# A helical minibinder against the chaperone TorD

The binder covers a surface of TorD made mostly of loops, with a stretch of helix alongside. This surface offers acidic side chains, exposed backbone groups and several hydrophobic residues. TorD is a bacterial chaperone that helps the molybdoenzyme TorA mature.

Target sequence: MLAVVPRVLGSLFYYPPHSVPALSAQQDLPSLAEYFSWANPVQIHTLCQALPEPQLEQFSLLFEGIGEMPAPPWGSVYLDPEQIVMGESTLAYRQFLQQHSIEVQLANHEPEDQFGLMLLALAHFLEQEQDSAALALLTDHLLPWADQYLQQLKSACSETDFYYGLAIIAECFLTQLKAHASDKSSFSHEGIVTEC

Starting binder sequence: EPYYLRYVKYVLENIETQEEENIFKERLRRYLRHLMRKDPEKLKEKQKIKANAMREYGYDVNPEIVYEFVKSDNLSIIKKKQ

Backbone model:
């Protein structure tokens, strides 16, 4: 089931460690290599088994947004010419979500184009079997900035940090999805299926 | 204007409930605790900047109150103006 991957990754990029959703996602990490046709499933299995405990202080510095961040997790910082939060690309993504009957209202007022939230929205569309919406989210709103974001995130982390390994896993996932994004018939909520 | 100040202003402009306010206050405390560990001599300067931003959006704060906020477990010492 393809949706498991963005559900697990999105939860870990969005929810603080030790929250219920983050703990549930951590329990699913060891089997993550089973839910997708990874280019290198042995690498993914090894990475997931070797991840250390995530730390709340690091989550706060990387994702909570109160101060200067080494890798700001919002799409408009990378996509908009002014490199700002809540820019025109954020509003375009909000309109895309509204066109698909998604109204995001969060108690923390997180902008919708936060990386973890976008992965959770991708998971939602796949869980609802809305493959065209999932593909549009991926190609129009997420992939145009995700590579640059993940490179900056990795540069901000020690190679032994939980979020460094998580960023590698997300990079592998999105690189594989990108390779199949131009072929709508190969992209499905059931997974990427290649014939031998 | 730095993107993180724009983010903070956006969040503060949209707070409507006590739950939303408490979520922001907890995030602020975690960030300020990090500054206290990393560079405690710069904490007062950063507290002043944050206190000024919060006052702009209707909170009754000063740097001394923000410092006590970091040292206490009492979210209520930072108050929204009536």
């Amino acid at each position: 089931m393809l949706a498991v991957v963005p559900r697990v990754l999105g939860s870990l990029f969005y929810y603080p460690p030790h929250s219920v959703p983050a703990l549930s996602a951590q329990q699913d990490l060891p089997s993550l290599a089973e839910y997708f046709s990874w280019a290198n499933p042995v690498q993914i299995h090894t990475l997931c088994q070797a991840l250390p405990e995530p730390q709340l202080e690091q989550f706060s510095l990387l994702f909570e947004g109160i101060g200067e961040m080494p890798a700001p997790p919002w799409g408009s910082v990378y996509l908009d010419p002014e490199q700002i939060v809540m820019g025109e690309s954020t509003l375009a993504y909000r309109q895309f979500l509204q066109q698909h009957s998604i109204e995001v209202q969060l108690a923390n007022h997180e902008p919708e184009d936060q990386f973890g939230l976008m992965l959770l929205a991708l998971a939602h569309f796949l869980e609802q079997e809305q493959d065209s919406a999932a593909l549009a989210l991926l190609t129009d709103h997420l992939l145009p900035w995700a590579d640059q974001y993940l490179q900056q995130l990795k540069s901000a982390c020690s190679e032994t940090d939980f979020y460094y390994g998580l960023a590698i896993i997300a990079e592998c996932f999105l690189t594989q999805l990108k390779a199949h994004a131009s072929d709508k018939s190969s992209f499905s909520h059931e997974g990427i299926v290649t014939e031998c | 204007e730095p993107y993180y100040l724009r983010y903070v202003k956006y969040v503060l402009e949209n707070i409507e409930t006590q739950e939303e306010e408490n979520i922001f206050k907890e995030r602020l405390r975690r960030y300020l605790r990090h500054l206290m560990r990393k560079d405690p001599e710069k904490l007062k300067e950063k507290q002043k900047i944050k206190a000024n931003a919060m006052r702009e959006y209707g909170y009754d704060v000063n740097p001394e109150i923000v410092y006590e906020f970091v040292k206490s477990d009492n979210l209520s010492i930072i108050k929204k103006k009536q």

All structures and outcomes here are predicted by a model, and none has been measured. Each mutant is made from the running best and compared with it, beginning with the starting binder. Mutations are always in the binder.

## 1. L28→N

L28, on the binder's second helix, only grazes target I66. With asparagine in its place, the mutant comes out behind in the prediction. The model cannot place it reliably on the target, so there are no new contacts to read. A small polar residue may support the helix and its packing less well than leucine does.

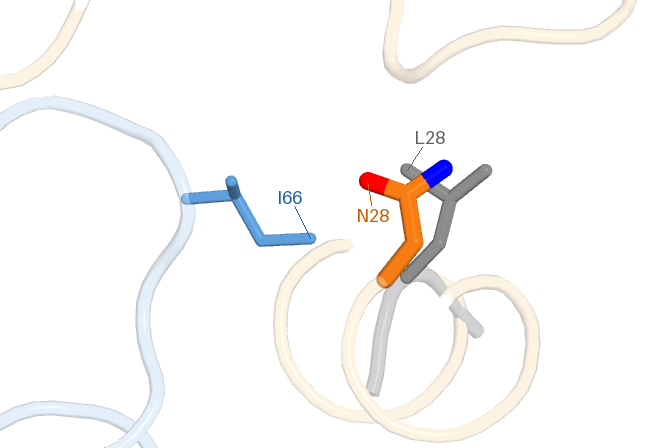
L28→N beside target I66, with the old side chain in gray, the new one in orange and the target in blue. Only one of the repeated predictions is pictured each time, with dashes for its possible hydrogen bonds; the description keeps to bonds found in a majority of the models.

## 2. L28→R

The same leucine, at the edge of target I66, now becomes a long, charged arginine. This is predicted to impair binding, and again no dependable pose emerges. Since polar replacements of quite different sizes both fall behind, hydrophobic character is probably what matters here.

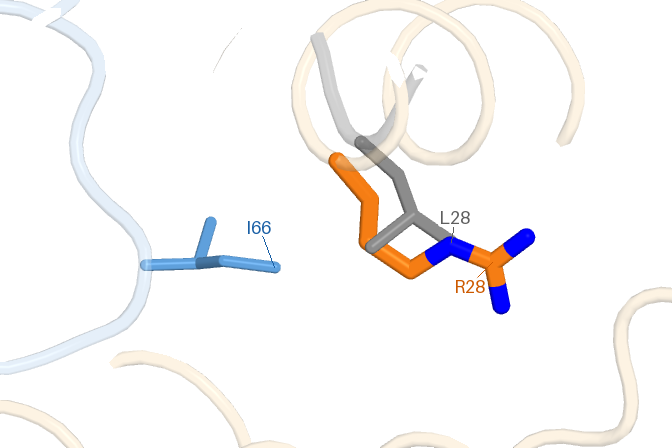
L28→R, shown with target I66.

## 3. F24→R

Binder F24, one turn earlier on the helix, rests its ring against target I66. Replacing it with arginine makes the design far less likely to bind, by the model. The bound arrangement is uncertain, but a charged group is plausibly a poor substitute for an aromatic ring next to isoleucine. The starting binder remains the running best.

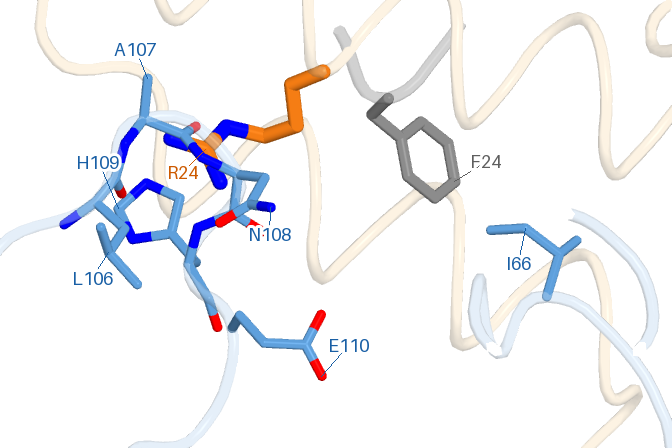
F24→R laid onto the earlier design's pose, with target I66 and the segment from L106 to E110.

## 4. Y3→N

On the first helix, Y3 hydrogen-bonds to the backbone of target M69 and lies against M69, P72, W74 and V85. The mutation trades it for the much smaller asparagine. Predicted affinity is higher, and this mutant becomes the running best.

N3 hydrogen-bonds to the backbone of target Q83 and V85 and touches I84 and V85. Binder Y7 gains a hydrogen bond to the backbone of target N108 while losing its bond to E110 and its contact with V85. Binder Y31 and H34 add packing against target L61 and E57, respectively. The short amide seems well suited to the exposed loop backbone, and it may let the helices settle differently.

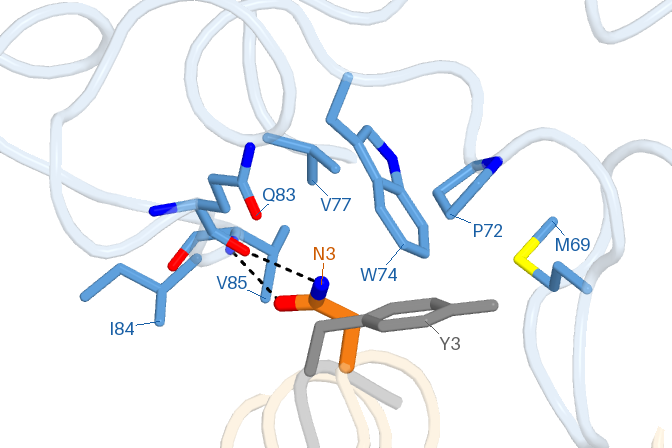
Y3→N among target M69, P72, W74, Q83, I84 and V85.

## 5. E19→R

E19, on the second helix, just brushes target A107, and arginine reverses its charge. The prediction is essentially unchanged, so E19 stays. R19 makes the same marginal contact, which may explain the tolerance. Hydrogen bonds appear from binder Y7 to target E110 and from binder K50 to the backbone of target I66, without a net benefit.

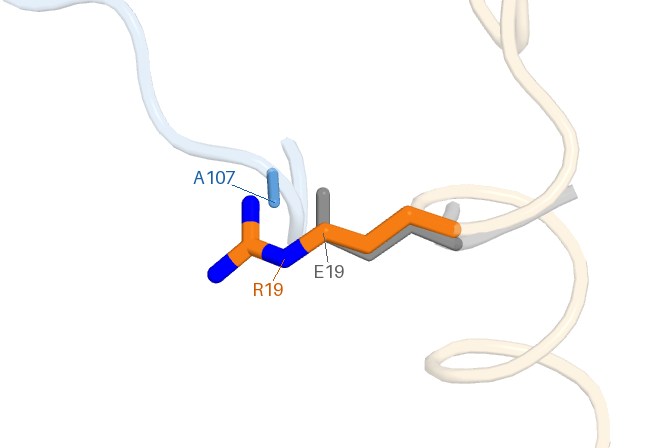
E19→R next to target A107.

## 6. L28→R

Arginine again replaces L28, now in the design carrying N3, where the leucine sits against target I66. The mutant comes out far behind in the prediction and has no trustworthy pose. The penalty is larger than before, perhaps because leucine contributes more directly to the interface in this background.

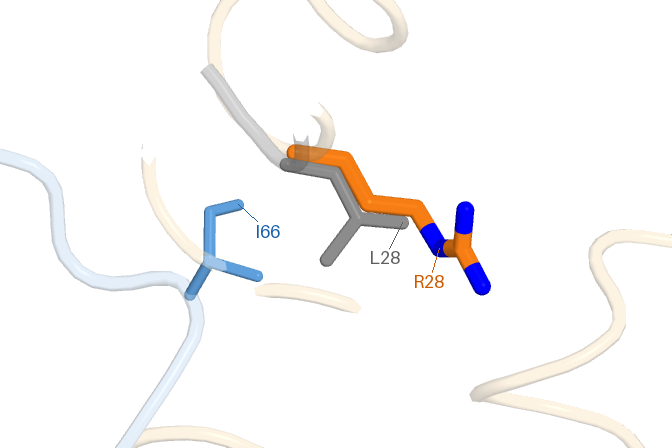
L28→R in the N3 background, with target I66.

## 7. E13→K

E13, on the first helix, makes no lasting contact with the target. Changing it to lysine is predicted to improve binding, and K13 is carried forward. The lysine has no regular partner either, so contacts do not explain the gain. One possibility is that a more positive binder is drawn toward this acidic surface at longer range.

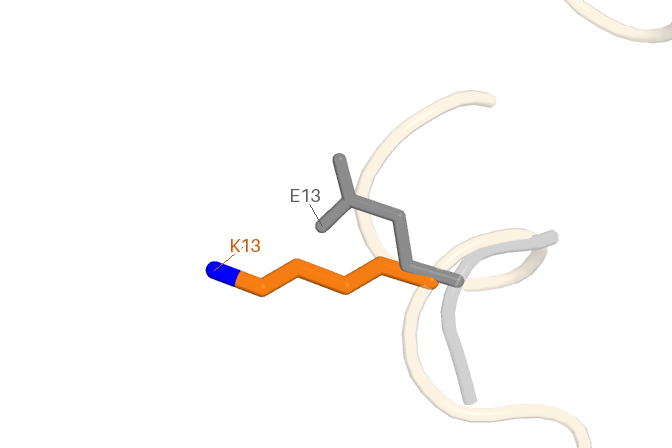
E13→K, with no target residue near enough to be drawn.

## 8. E20→L

Binder E20 lies against target A107 and H109 and hydrogen-bonds to the histidine. With leucine here, predicted affinity is much lower, and the model finds no convincing placement. Leucine offers bulk but no side-chain hydrogen bond, which suggests that the polar link to H109 helps secure this end of the second helix.

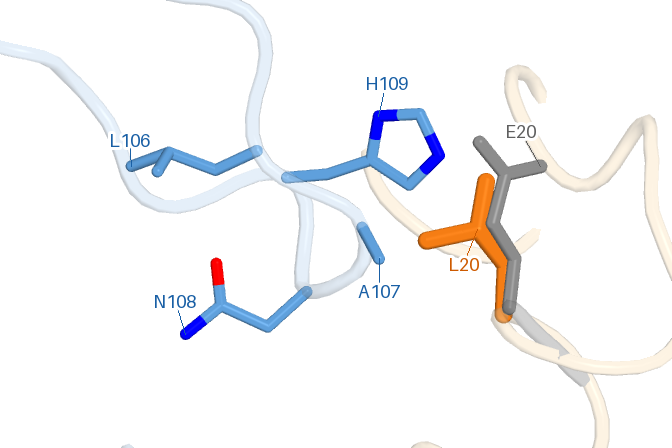
E20→L superimposed on the earlier design's pose, with target L106, A107, N108 and H109.

## 9. R27→I

Binder R27 forms a salt bridge with target E110, hydrogen-bonds to the backbone of E64, and leans on E64 and I66. An isoleucine at this position is predicted to impair binding severely. Its contacts cannot be assigned with confidence. Arginine's reach and charge probably tie separate target loops to the binder, which a short hydrophobic side chain cannot do.

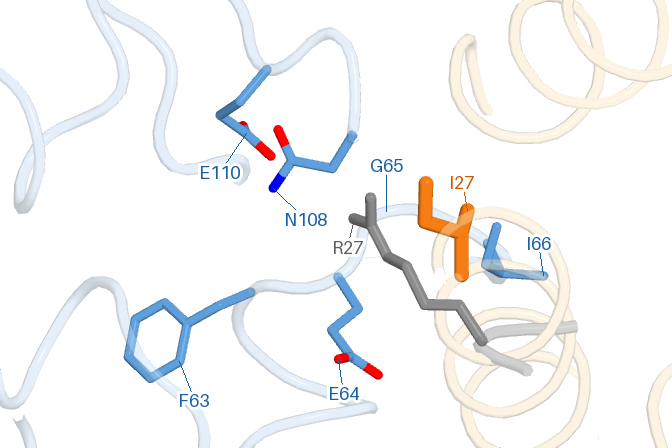
R27→I laid onto the earlier design's pose, with target E64, G65, I66, N108 and E110.

## 10. N3→Y

N3, which bonds to the backbone of target Q83 and V85, reverts to tyrosine with K13 now present. The model rates this mutant much less likely to bind.

Y3 recovers its backbone hydrogen bond to target M69 and its packing against M69, P72, W74 and V85. Binder Y7 gains contact with target V85 and E110, while binder Y4 loses target I66 and binder Y31 loses target L61. The ring's broader packing apparently does not make up for the arrangement that asparagine allows.

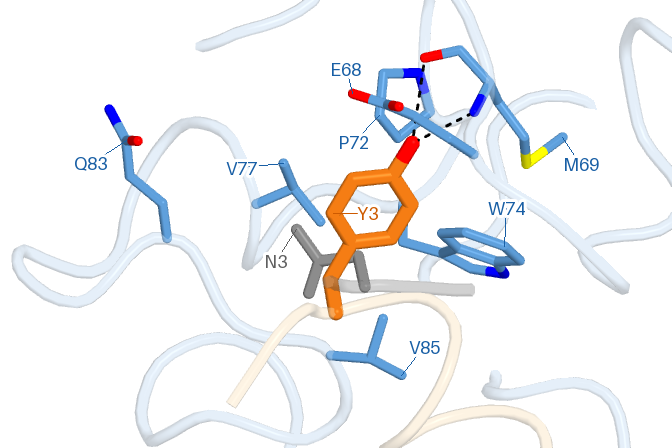
N3→Y near target M69, P72, W74, Q83 and V85.

## 11. E19→Q

Binder E19, still in glancing contact with target A107, becomes glutamine, which is similar in shape but neutral. Predicted affinity is lower, and Q19 has no consistent target contact. The contacts offer little explanation. Loss of negative charge is not a sufficient reason either, because arginine is tolerated here, although in a design without K13.

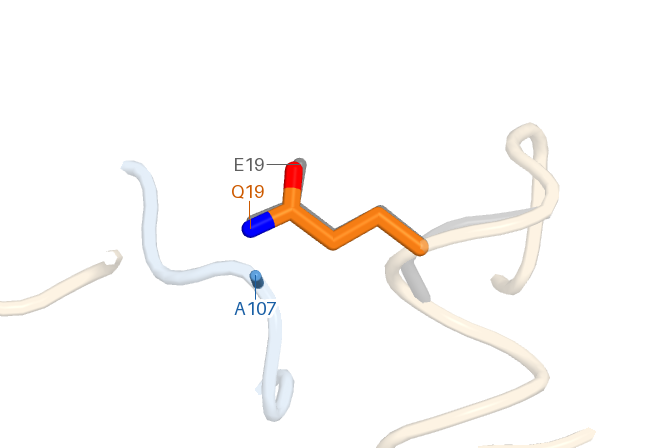
E19→Q alongside target A107.

## 12. K50→Y

K50, on the third helix, touches target I66 and hydrogen-bonds to its backbone. Substituting tyrosine puts the mutant far ahead in the prediction, and Y50 joins N3 and K13 in the running best.

Y50 keeps the same kinds of contact with I66. Meanwhile, target E68 gains a hydrogen bond from binder Y31 and a salt bridge with binder K42. A rigid ring may cover I66 better than a flexible lysine does, and may position the neighboring side chains to engage E68.

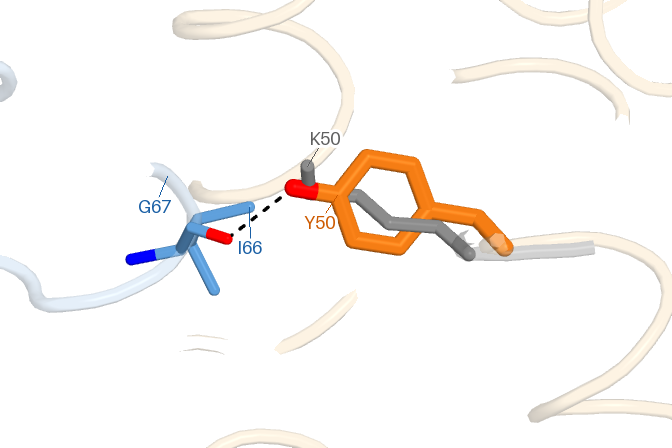
K50→Y with target I66 and G67.

## 13. Y4→H

Binder Y4 lies along target I66, G67 and E68. With the smaller ring of histidine, the design comes out about level in the prediction, and Y4 is kept.

H4 retains G67 and E68, but target I66 loses contact with this position and with binder V8 and R27. The hydrogen bond from binder Y31 to target E68 also goes. In return, binder R6 and Y50 bond to the backbone of target M86 and G67, respectively, and binder Y7 meets target V85. These shifts may roughly cancel.

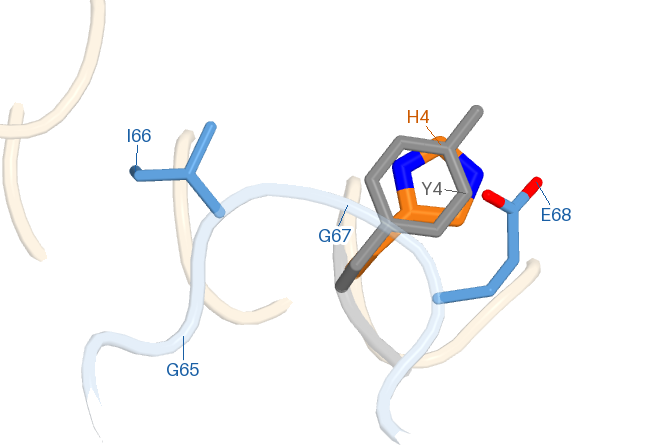
Y4→H beside the target loop from G65 to E68.

## 14. Y31→K

Binder Y31 contacts target L61, I66 and G67 and hydrogen-bonds to E68. Lysine in its place leaves predicted affinity about the same, so the running best stands. K31 touches only G67, but binder Y7 picks up target I66 and V85, and binder R6 bonds to the backbone of target M86. The first helix may be compensating for the missing ring.

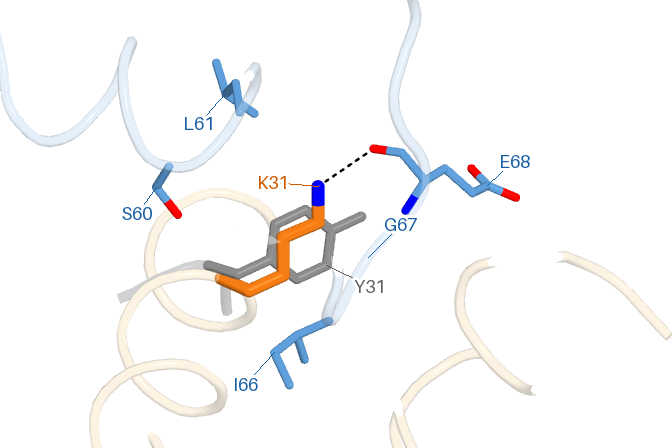
Y31→K among target S60, L61, I66, G67 and E68.

## 15. K46→R

K46, on the third helix, forms a salt bridge with target E68. Exchanging it for arginine makes no appreciable difference to the prediction and is not carried forward. R46 preserves the bridge, although binder Y31 loses its hydrogen bond to E68. Either positive side chain seems to serve.

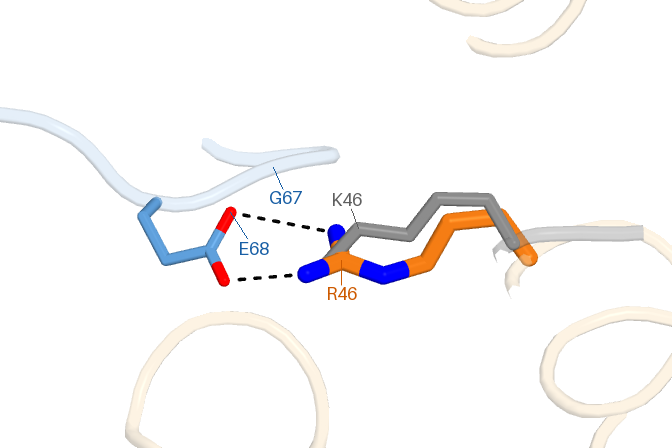
K46→R near target G67 and E68.

## 16. N3→Y

Tyrosine replaces N3 in the design carrying Y50, where the asparagine still bonds to the backbone of target Q83 and V85. The mutant comes out behind in the prediction. Y3 returns to target M69, P72, W74 and V85, with its bond to the M69 backbone, and binder R6 loses its packing against V85. Asparagine leads in every background tested, which supports the idea that its backbone hydrogen bonds suit this site.

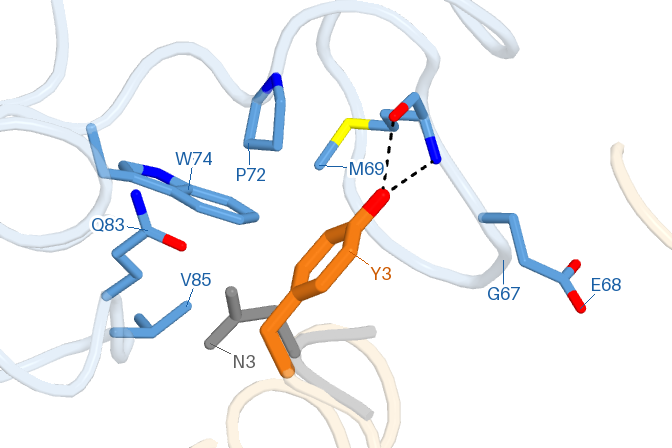
N3→Y in the Y50 background, with target M69, P72, W74, Q83 and V85.

## What TorD wants from a binder

The best design overall is mutant 12, carrying Y3→N, E13→K and K50→Y. Its predicted affinity is much higher than that of the starting binder, and its interface is modelled with confidence.

Final binder sequence: EPNYLRYVKYVLKNIETQEEENIFKERLRRYLRHLMRKDPEKLKEKQKIYANAMREYGYDVNPEIVYEFVKSDNLSIIKKKQ

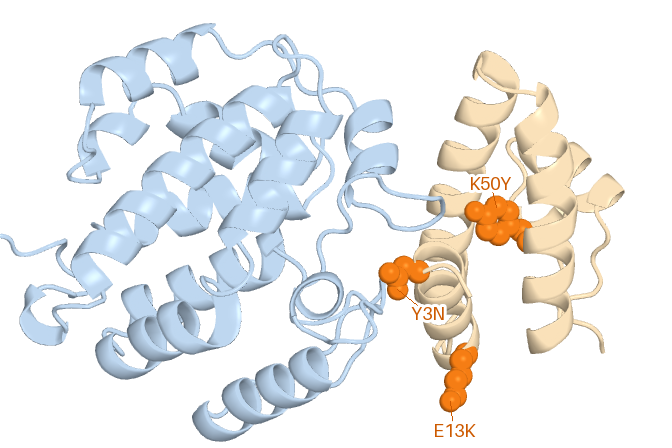
The final complex, with TorD in pale blue, the binder in pale orange and the side chains that differ from the start as orange spheres.

The predictions favor hydrophobic and aromatic side chains around target I66, especially binder F24, L28 and Y50, the last also bonding to the loop backbone. Around this patch they favor specific polar partners: a short amide at binder position 3 for the backbone of target Q83 and V85, glutamate at 20 for target H109, and arginine at 27 for target E64 and E110. Binder R30, R37, K42 and K46 also pair with target glutamates, and lysine is preferred to glutamate at 13 despite having no steady contact.

Histidine at binder position 4, arginine at 19 or 46, and lysine at 31 are each tolerated without a predicted gain. Positive charge does not suit every position, however. The predictions argue against arginine at 24, polar residues at 28, the aliphatic replacements tried at 20 and 27, glutamine at 19 and tyrosine at 3.